# Shaping a nanobody against a LemA domain protein

The target is a LemA domain protein, or one domain of it. The site is mostly helical, with an adjoining loop, and mixes charged side chains with a small nonpolar patch.

Target sequence: MEGKEQLTRIVDLASEVRKVLVQESFFNHHPELRGVIENLASAVENLVELQQNKDENAEDRLRYVLAKMKIAHNAILQEKNAFPSH

Starting nanobody: EVQLLESGGGEVQPGGSLRLSCAASGFTFSDYLMSWYRQAPGKQREWVSIIYNEDYIDYAESVKGRFTISRDNAKNTLYLQMSSLRAEDTAVYYCARPETPFSGRPTKTFKLYWGQGTLVTVKP

The predicted pose of the binder on its target:
């Protein structure tokens, strides 16, 4: 059962990350970064559920996770492009 | 009560166009990832397109370049603009919403809510 225990710990840490984003005023000053972190944590949570449970709609859940990943990816690229560089 | 009501289906010639609408009520529409599915006679329901916002839109390969998904969150309405229609596009088209909002906690099983569907017939 160690693998299931590890997956439970992974989802608990991802949930803690999301809670810190809501609780800490620092992240209110960095809304794009908060959004990226939230979507990545939520993607991890959903992948753990997919791994632990048989899901007749697994492909639909993966499509949902893909959306979270693409939204986070696009947000971080927008922050990169906005950063002054030479 | 969650309600999804599709409309805009009908008969059309090959190469023609139709615009489907899905009126949503009973939930905060903008919080949800929305999808179109279709079911042709004698076949399983298949995914067509998905939208969260302008930054995330995706299509099945069979409809890329011909169909455009959009939404108007102020009107609680999902759209599918279909063009260059082919006989193989004949199906009942369904609006679908996942059980949870985009930012919600994951559930043990992933479930979708469906509308009643609207029939699109492309004449041979």
């Amino acid at each position: 059962m160690e693998g299931k225990e590890q997956l439970t710990r992974i989802v608990d840490l991802a949930s803690e990350v999301r809670k810190v984003l809501v609780q800490e005023s620092f992240f209110n000053h960095h809304p794009e970064l908060r959004g990226v972190i939230e979507n990545l944590a939520s993607a991890v949570e959903n992948l753990v559920e997919l791994q632990q449970n048989k899901d007749e709609n697994a492909e639909d859940r993966l499509r949902y996770v893909l959306a979270k990943m693409k939204i986070a990816h696009n947000a971080i690229l927008q922050e990169k492009n906005a950063f002054p560089s030479h | 009560e969650v309600q999804l009501l599709e409309s805009g289906g009908g008969e059309v010639q090959p190469g023609g166009s139709l615009r489907l609408s899905c009126a949503a009520s009973g939930f905060t529409f903008s919080d949800y990832l929305m999808s179109w599915y279709r079911q042709a006679p004698g076949k399983q329901r298949e995914w067509v397109s998905i939208i969260y916002n302008e930054d995330y839109i995706d299509y099945a390969e069979s409809v890329k370049g011909r169909f455009t998904i959009s939404r108007d969150n102020a009107k609680n309405t999902l759209y599918l603009q279909m063009s260059s229609l082919r006989a193989e596009d004949t199906a009942v088209y369904y609006c679908a919403r996942p059980e949870t909002p985009f930012s919600g906690r994951p559930t043990k099983t992933f479930k979708l809510y469906w509308g009643q569907g609207t029939l699109v017939t492309v004449k041979p």

Numbering runs sequentially along each chain, without an antibody scheme. All structures here, and all verdicts on binding, are computed rather than measured.

The nanobody's CDR2 lies against target Ala67, Lys70 and Ile71, and its framework meets Asp60 and Arg63. CDR1 and CDR3 share target Tyr64, and CDR3 extends toward Glu45 and Glu49. Each mutant is made from the best design so far, and its replacements are carried forward only if it improves on that design.

## 1. Y56W + F102I

Binder Tyr56 rests on target Ala67, Lys70 and Ile71, while binder Phe102 covers Tyr64, Ala67, Lys68 and Ile71. Imagine a mutant differing from the start only by Y56W + F102I. How would its affinity compare?

Its predicted affinity is lower. No reliable pose emerges, so we can only infer that this patch is sensitive to side-chain shape.

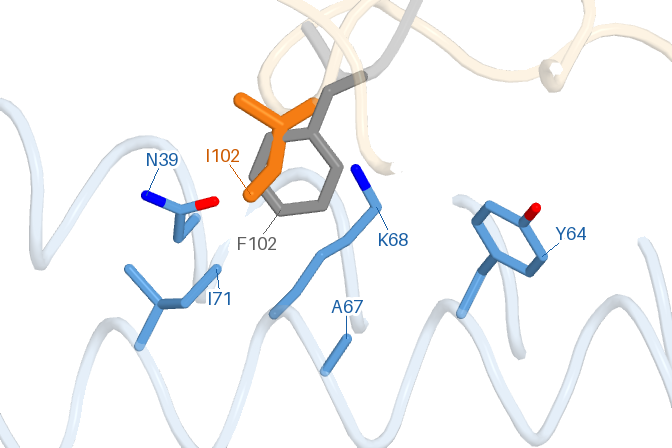
F102I beside target Tyr64, Ala67, Lys68 and Ile71, with the old side chain gray, the new one orange and target residues blue. Each close-up shows one of several predicted models, with close polar atoms joined by dashes; a bond that most other predictions lack is treated as absent in the text.

## 2. L33R + Y52F

Binder Leu33 touches target Tyr64, and binder Tyr52 touches Ile71. How would L33R + Y52F change the interaction?

It is expected to weaken it. The mutant's placement is uncertain, but burying arginine's charge in a leucine's place is a plausible cost.

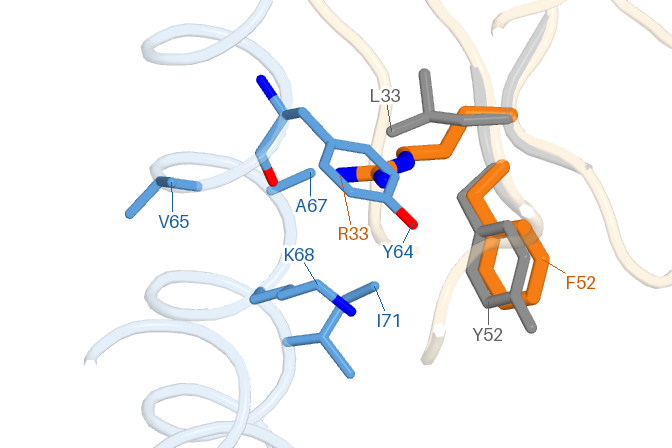
L33R + Y52F laid onto the earlier pose, near target Tyr64 and Ile71.

## 3. Y56R + P101E

Binder Tyr56 covers the target patch around Ala67, and the backbone of binder Pro101 hydrogen-bonds to Tyr64. Could Y56R + P101E boost binding?

No, it is predicted to reduce binding. Without a dependable pose, lost aromatic packing and a less rigid CDR3 both remain possible reasons.

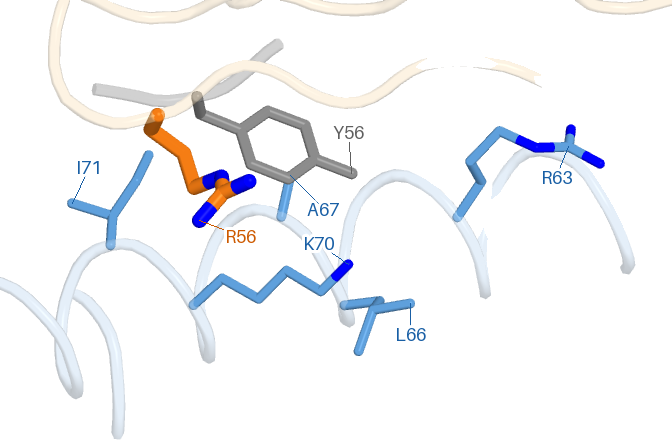
Y56R near target Ala67, Lys70 and Ile71.

## 4. P106K + F110E

In CDR3, Pro106 sits against target Glu45, Asn46 and Glu49, and Phe110 nestles among target Asn57, Asp60, Arg61 and Tyr64. Would P106K + F110E be expected to raise or lower binding?

Lower it, according to the prediction, and by a lot. The model cannot place this mutant with confidence. Glutamate may be a poor substitute for a packed ring, especially beside acidic target Asp60.

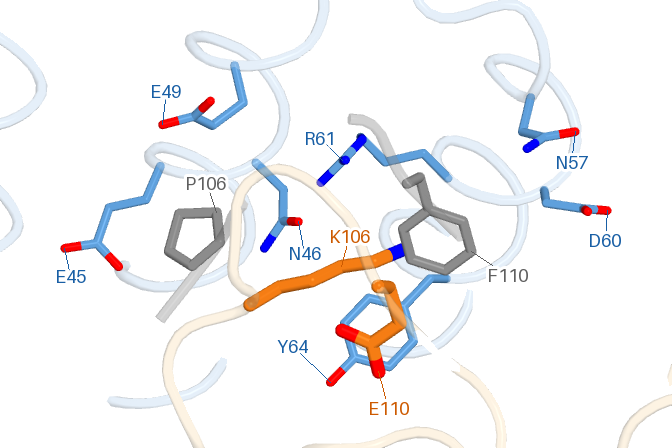
P106K + F110E with target Glu45, Glu49, Asp60, Arg61 and Tyr64.

## 5. T100L + F110A

Binder Thr100 only grazes target Tyr64, whereas binder Phe110 packs against it. Picture a version with T100L + F110A. How would its affinity compare?

It is predicted to be lower, with no settled pose. Alanine presumably leaves a gap that a larger residue at binder position 100 cannot make up for.

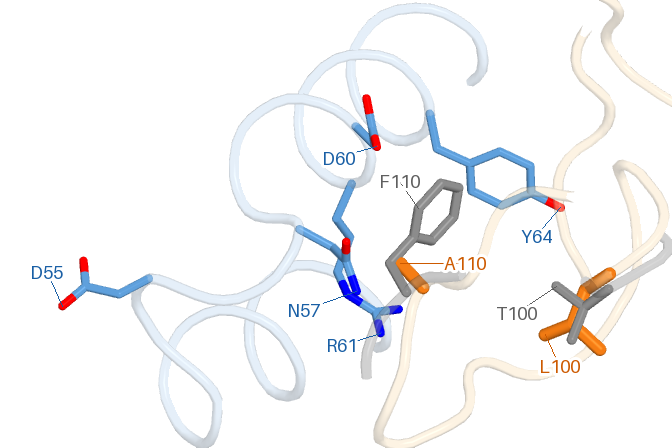
T100L + F110A with target Asp60, Arg61 and Tyr64.

## 6. L33R + T109H

Binder Leu33 leans on target Tyr64, and binder Thr109 brushes target Asp55 and Arg61. What would L33R + T109H do to the interaction?

It is predicted to weaken it greatly, and the pose is unresolved. Both mutants carrying Arg33 fall behind, which casts suspicion on it, although neither tests it alone.

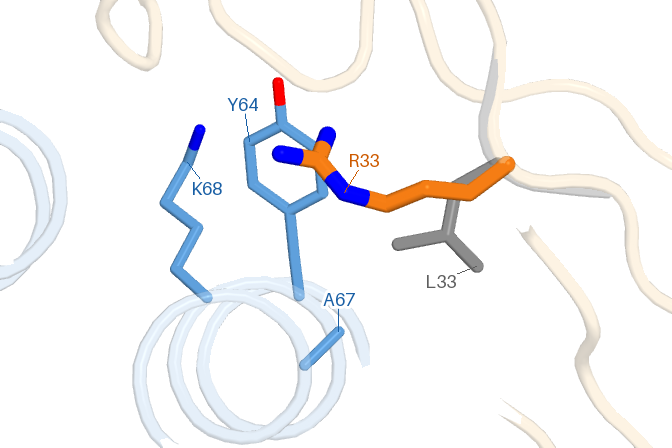
L33R laid onto the earlier pose, near target Tyr64, Ala67 and Lys68.

## 7. Y56K + F110K

The rings of binder Tyr56 and Phe110 lie against target Lys70 and Arg61, respectively, among other residues. Could Y56K + F110K tighten binding?

No, predicted binding drops sharply. There is no trustworthy pose, but the likely trouble is trading flat packing surfaces for positive charges beside basic target residues.

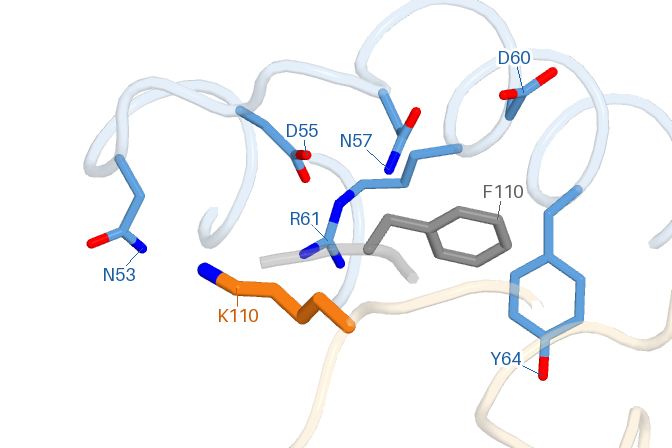
F110K laid onto the earlier pose, among target Asp60, Arg61 and Tyr64.

## 8. T100G + K108R

Binder Thr100 skims target Tyr64, and binder Lys108 makes a backbone hydrogen bond to Arg61. Relative to the best design so far, should T100G + K108R raise or lower binding?

Neither, as predicted binding stays about level. Binder Gly100 still skims Tyr64, and Arg108 has backbone hydrogen bonds to target Asn53 and Arg61. Keeping both the charge and the backbone contact probably makes this swap mild.

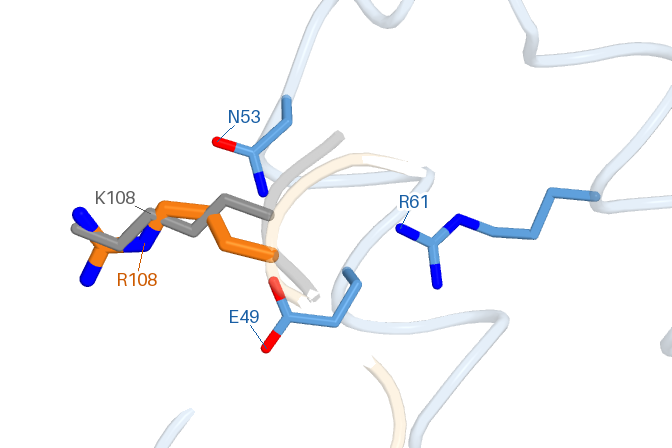
K108R with target Glu49, Asn53 and Arg61.

## 9. T100S + K108R

We begin again with binder Thr100 near target Tyr64 and binder Lys108 bonded to Arg61. Imagine T100S + K108R instead. Where would its affinity fall?

Predicted affinity is roughly unchanged. Binder Ser100 has no steady contact, while Arg108 keeps the bond to target Arg61 and hydrogen-bonds to Asn53. An added hydrogen bond need not pay, perhaps because it displaces one to water.

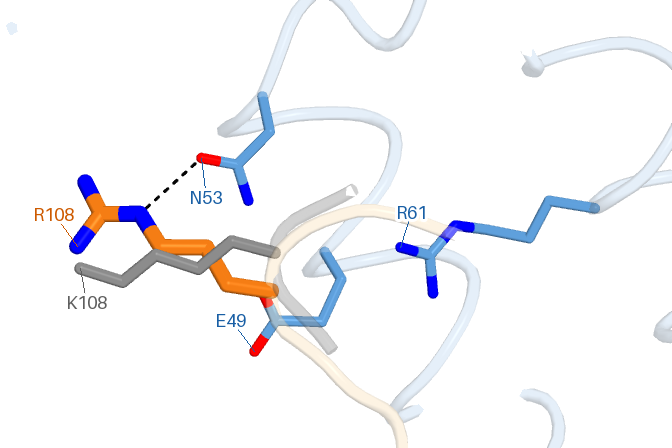
K108R beside target Glu49, Asn53 and Arg61.

## 10. D55T + F110Y

The binder's Asp55 just reaches target Asn74. Binder Phe110, besides its packing, makes backbone hydrogen bonds to the target's own Asp55 and Asn57. How would D55T + F110Y change the interaction?

The modelled interaction changes little, so the starting design stays. Binder Thr55 remains marginal, Tyr110 keeps phenylalanine's contacts, and Pro98 now meets target Tyr64. Retaining the ring plausibly explains the tolerance.

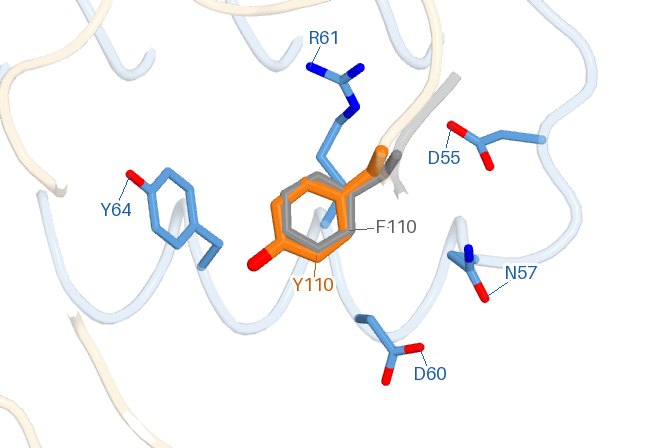
F110Y with target Asp55, Asn57, Asp60, Arg61 and Tyr64.

## 11. L33Y + F110L

Binder Leu33 and Phe110 both press on target Tyr64. Could L33Y + F110L boost binding?

No, binding is expected to fall, and the pose is uncertain. Nonpolar character alone may not suffice at binder position 110, or tyrosine may crowd position 33.

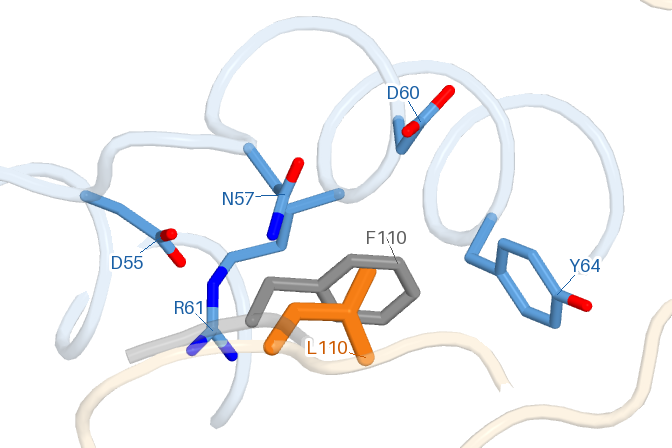
F110L among target Asn57, Asp60, Arg61 and Tyr64.

## 12. T107P + L112H

In CDR3, Thr107 hydrogen-bonds through its backbone to target Arg61, and Leu112 lies against target Asp60. Would you expect T107P + L112H to raise or lower binding?

It is predicted to raise it, and both replacements are carried forward. Both contacts persist, while binder Phe110 stops packing against target Asn57, so the contacts do not explain the gain. Proline may stiffen the loop in a useful shape, or histidine may suit an acidic neighbor better than leucine does.

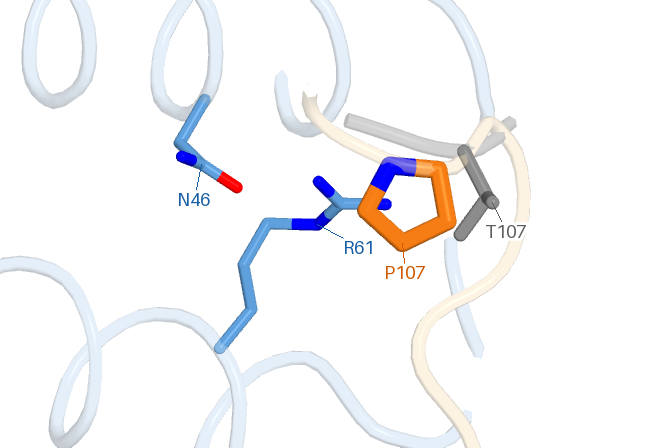
T107P with target Asn46 and Arg61.

## 13. F102D + F110E

Binder Phe102 covers the target from Tyr64 to Ile71, and binder Phe110 covers Asp60, Arg61 and Tyr64. Imagine the best design so far with F102D + F110E. How would its affinity compare?

Its computed affinity is far lower, and no convincing pose is found. Carboxylates are costly to take out of water and probably cannot replace the rings' packing around target Tyr64.

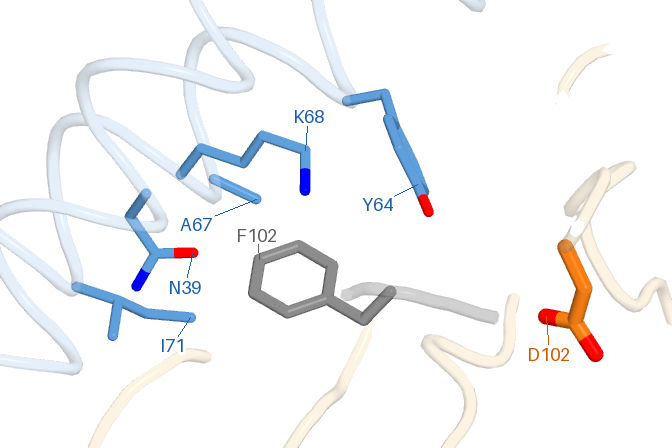
F102D laid onto the earlier pose, near target Tyr64, Ala67, Lys68 and Ile71.

## 14. D55L + Y56W

Binder Asp55 now has a backbone hydrogen bond to target Asn74, and binder Tyr56 rests on Ala67, Lys70 and Ile71. How would D55L + Y56W affect the interaction?

It is expected to weaken it. Binder Leu55 merely brushes target Asn74 and Gln78, Trp56 trades target Ile71 for Leu66, and binder Ile50 loses its packing against target Arg63. The larger ring may displace CDR2, though the lost hydrogen bond could also matter.

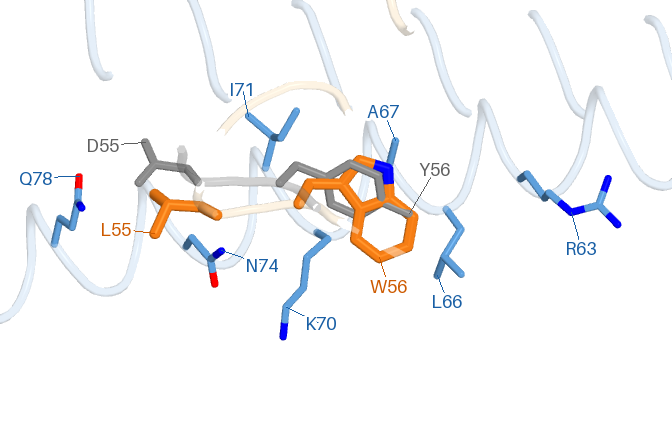
D55L + Y56W with target Leu66, Ala67, Lys70, Ile71 and Asn74.

## 15. P107Q + H112K

Binder Pro107 holds the backbone bond to target Arg61, and binder His112 touches Asp60. Could P107Q + H112K strengthen binding?

No, it is predicted to weaken it. Binder Gln107 keeps the bond and Lys112 adds a salt bridge to target Asp60. Elsewhere, binder Phe102 gains contact with target Asn39, but Ile50 leaves target Arg63 and Phe110 loses its backbone bond to target Asp55. A looser or shifted loop may outweigh the new charge pair.

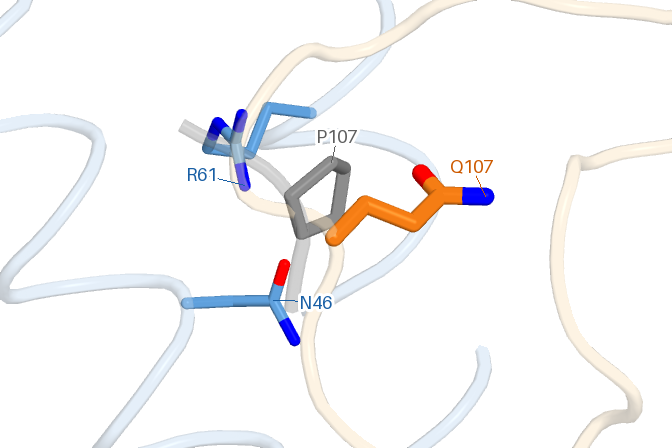
P107Q with target Asn46 and Arg61.

## 16. I50E + R105D

Binder Ile50 lies against target Arg63, and binder Arg105 sits close to target Arg18. Relative to the best design so far, would I50E + R105D raise or lower binding?

Raise it, according to the prediction, and both replacements stay. Binder Glu50 keeps the packing and adds a salt bridge to Arg63, while Asp105 pairs with target Arg18 and Lys19, despite nearing Glu45. Binder Tyr37 gains a hydrogen bond to target Arg63, and Phe102 loses its backbone bond to target Tyr64. Better charge matching is the likely reason, though neither replacement can take sole credit.

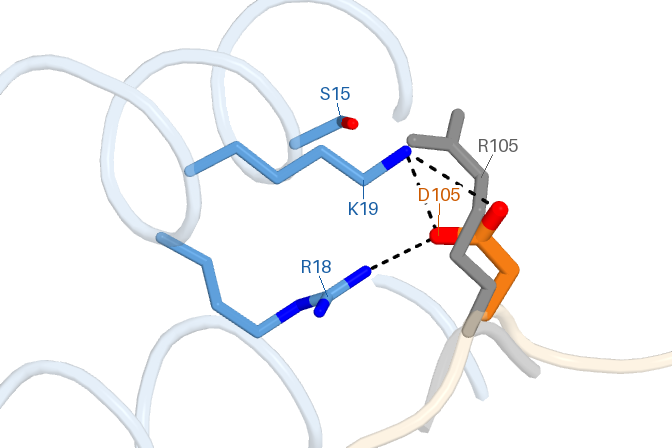
R105D with target Ser15, Arg18 and Lys19.

## 17. Y52L + S103K

Binder Tyr52 packs against target Ile71, and binder Ser103 has a backbone hydrogen bond to Arg18. Suppose we make Y52L + S103K. How would affinity compare?

It is predicted to be higher, and this pair is kept too. Binder Leu52 hardly reaches Ile71, and Lys103 retains the backbone bond. Target Arg63 loses both its hydrogen bond to binder Tyr37 and its salt bridge to Glu50. These contacts do not account for the improvement.

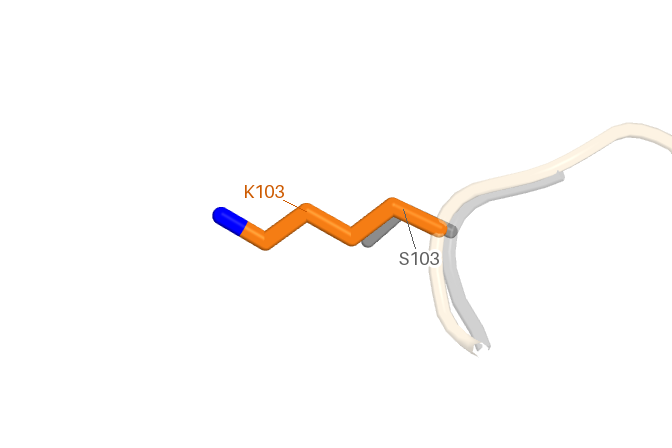
S103K, with no target residue close enough to be drawn.

## 18. P106R + T109K

Binder Pro106 rests on target Glu45, Asn46 and Glu49, and binder Thr109 grazes target Lys54, Asp55 and Arg61. How would P106R + T109K change the interaction?

It is expected to weaken it. Binder Arg106 keeps the packing and forms a salt bridge with target Glu49, while Lys109 stays peripheral. However, binder Asp105 loses its bridge to target Lys19. Proline may have been holding this turn of CDR3 in shape.

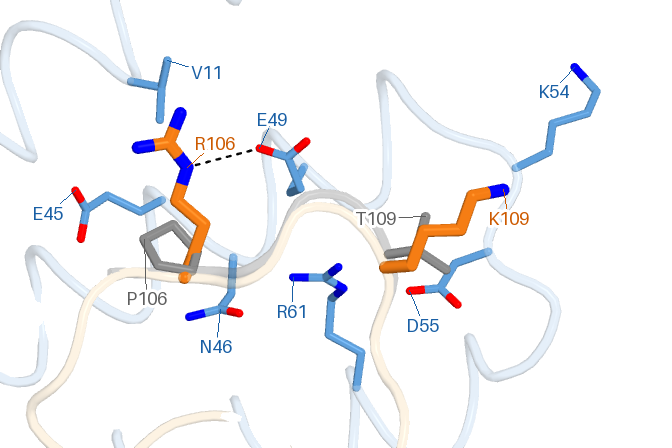
P106R + T109K with target Glu45, Asn46, Glu49, Asp55 and Arg61.

## The best design and what the target wants

The best design overall is mutant 17, which carries I50E + Y52L + S103K + R105D + T107P + L112H. It is predicted to bind far better than the start, with a confidently modelled interface.

Final sequence: EVQLLESGGGEVQPGGSLRLSCAASGFTFSDYLMSWYRQAPGKQREWVSEILNEDYIDYAESVKGRFTISRDNAKNTLYLQMSSLRAEDTAVYYCARPETPFKGDPPKTFKHYWGQGTLVTVKP

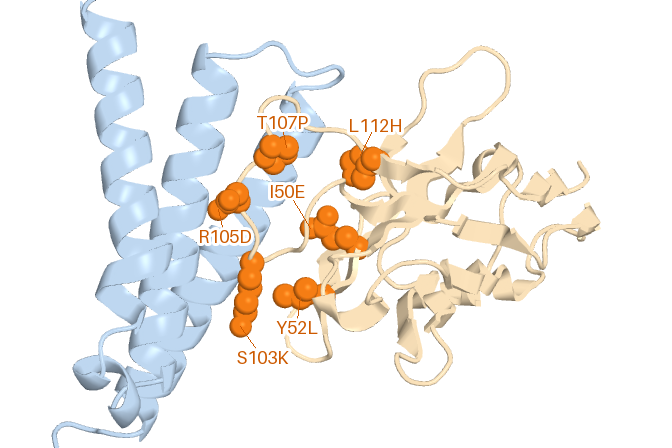
The whole final complex, with the target pale blue, the binder pale orange and side chains that differ from the start as orange spheres.

The predictions favor an aromatic core along the target helix from Asp60 to Ile71. Binder Phe102 and Phe110 meet target Tyr64, supported by binder Leu33 and Pro98, while Tyr56 covers target Ala67, Lys70 and Ile71. Tyrosine also appears acceptable at binder position 110. Framework Tyr37 and Trp47 hold target Asp60 and Arg63.

Around that core, they favor acidic binder residues facing basic target ones: Asp105 by Arg18 and Lys19, Glu50 by Arg63, and Asp58 by Lys70. In CDR3 they favor prolines at 106 and 107, histidine at 112, and lysine or arginine at 108, while position 100 tolerates small residues. Binder Leu52 and Lys103 help as a pair, for no evident reason.

Because the replacements come in pairs, these preferences are inferences. The predictions argue against putting charge at binder positions 33, 56, 102 or 110, removing the core's rings, enlarging Tyr56, or giving up the prolines at 106 and 107, even when a new salt bridge comes with the change.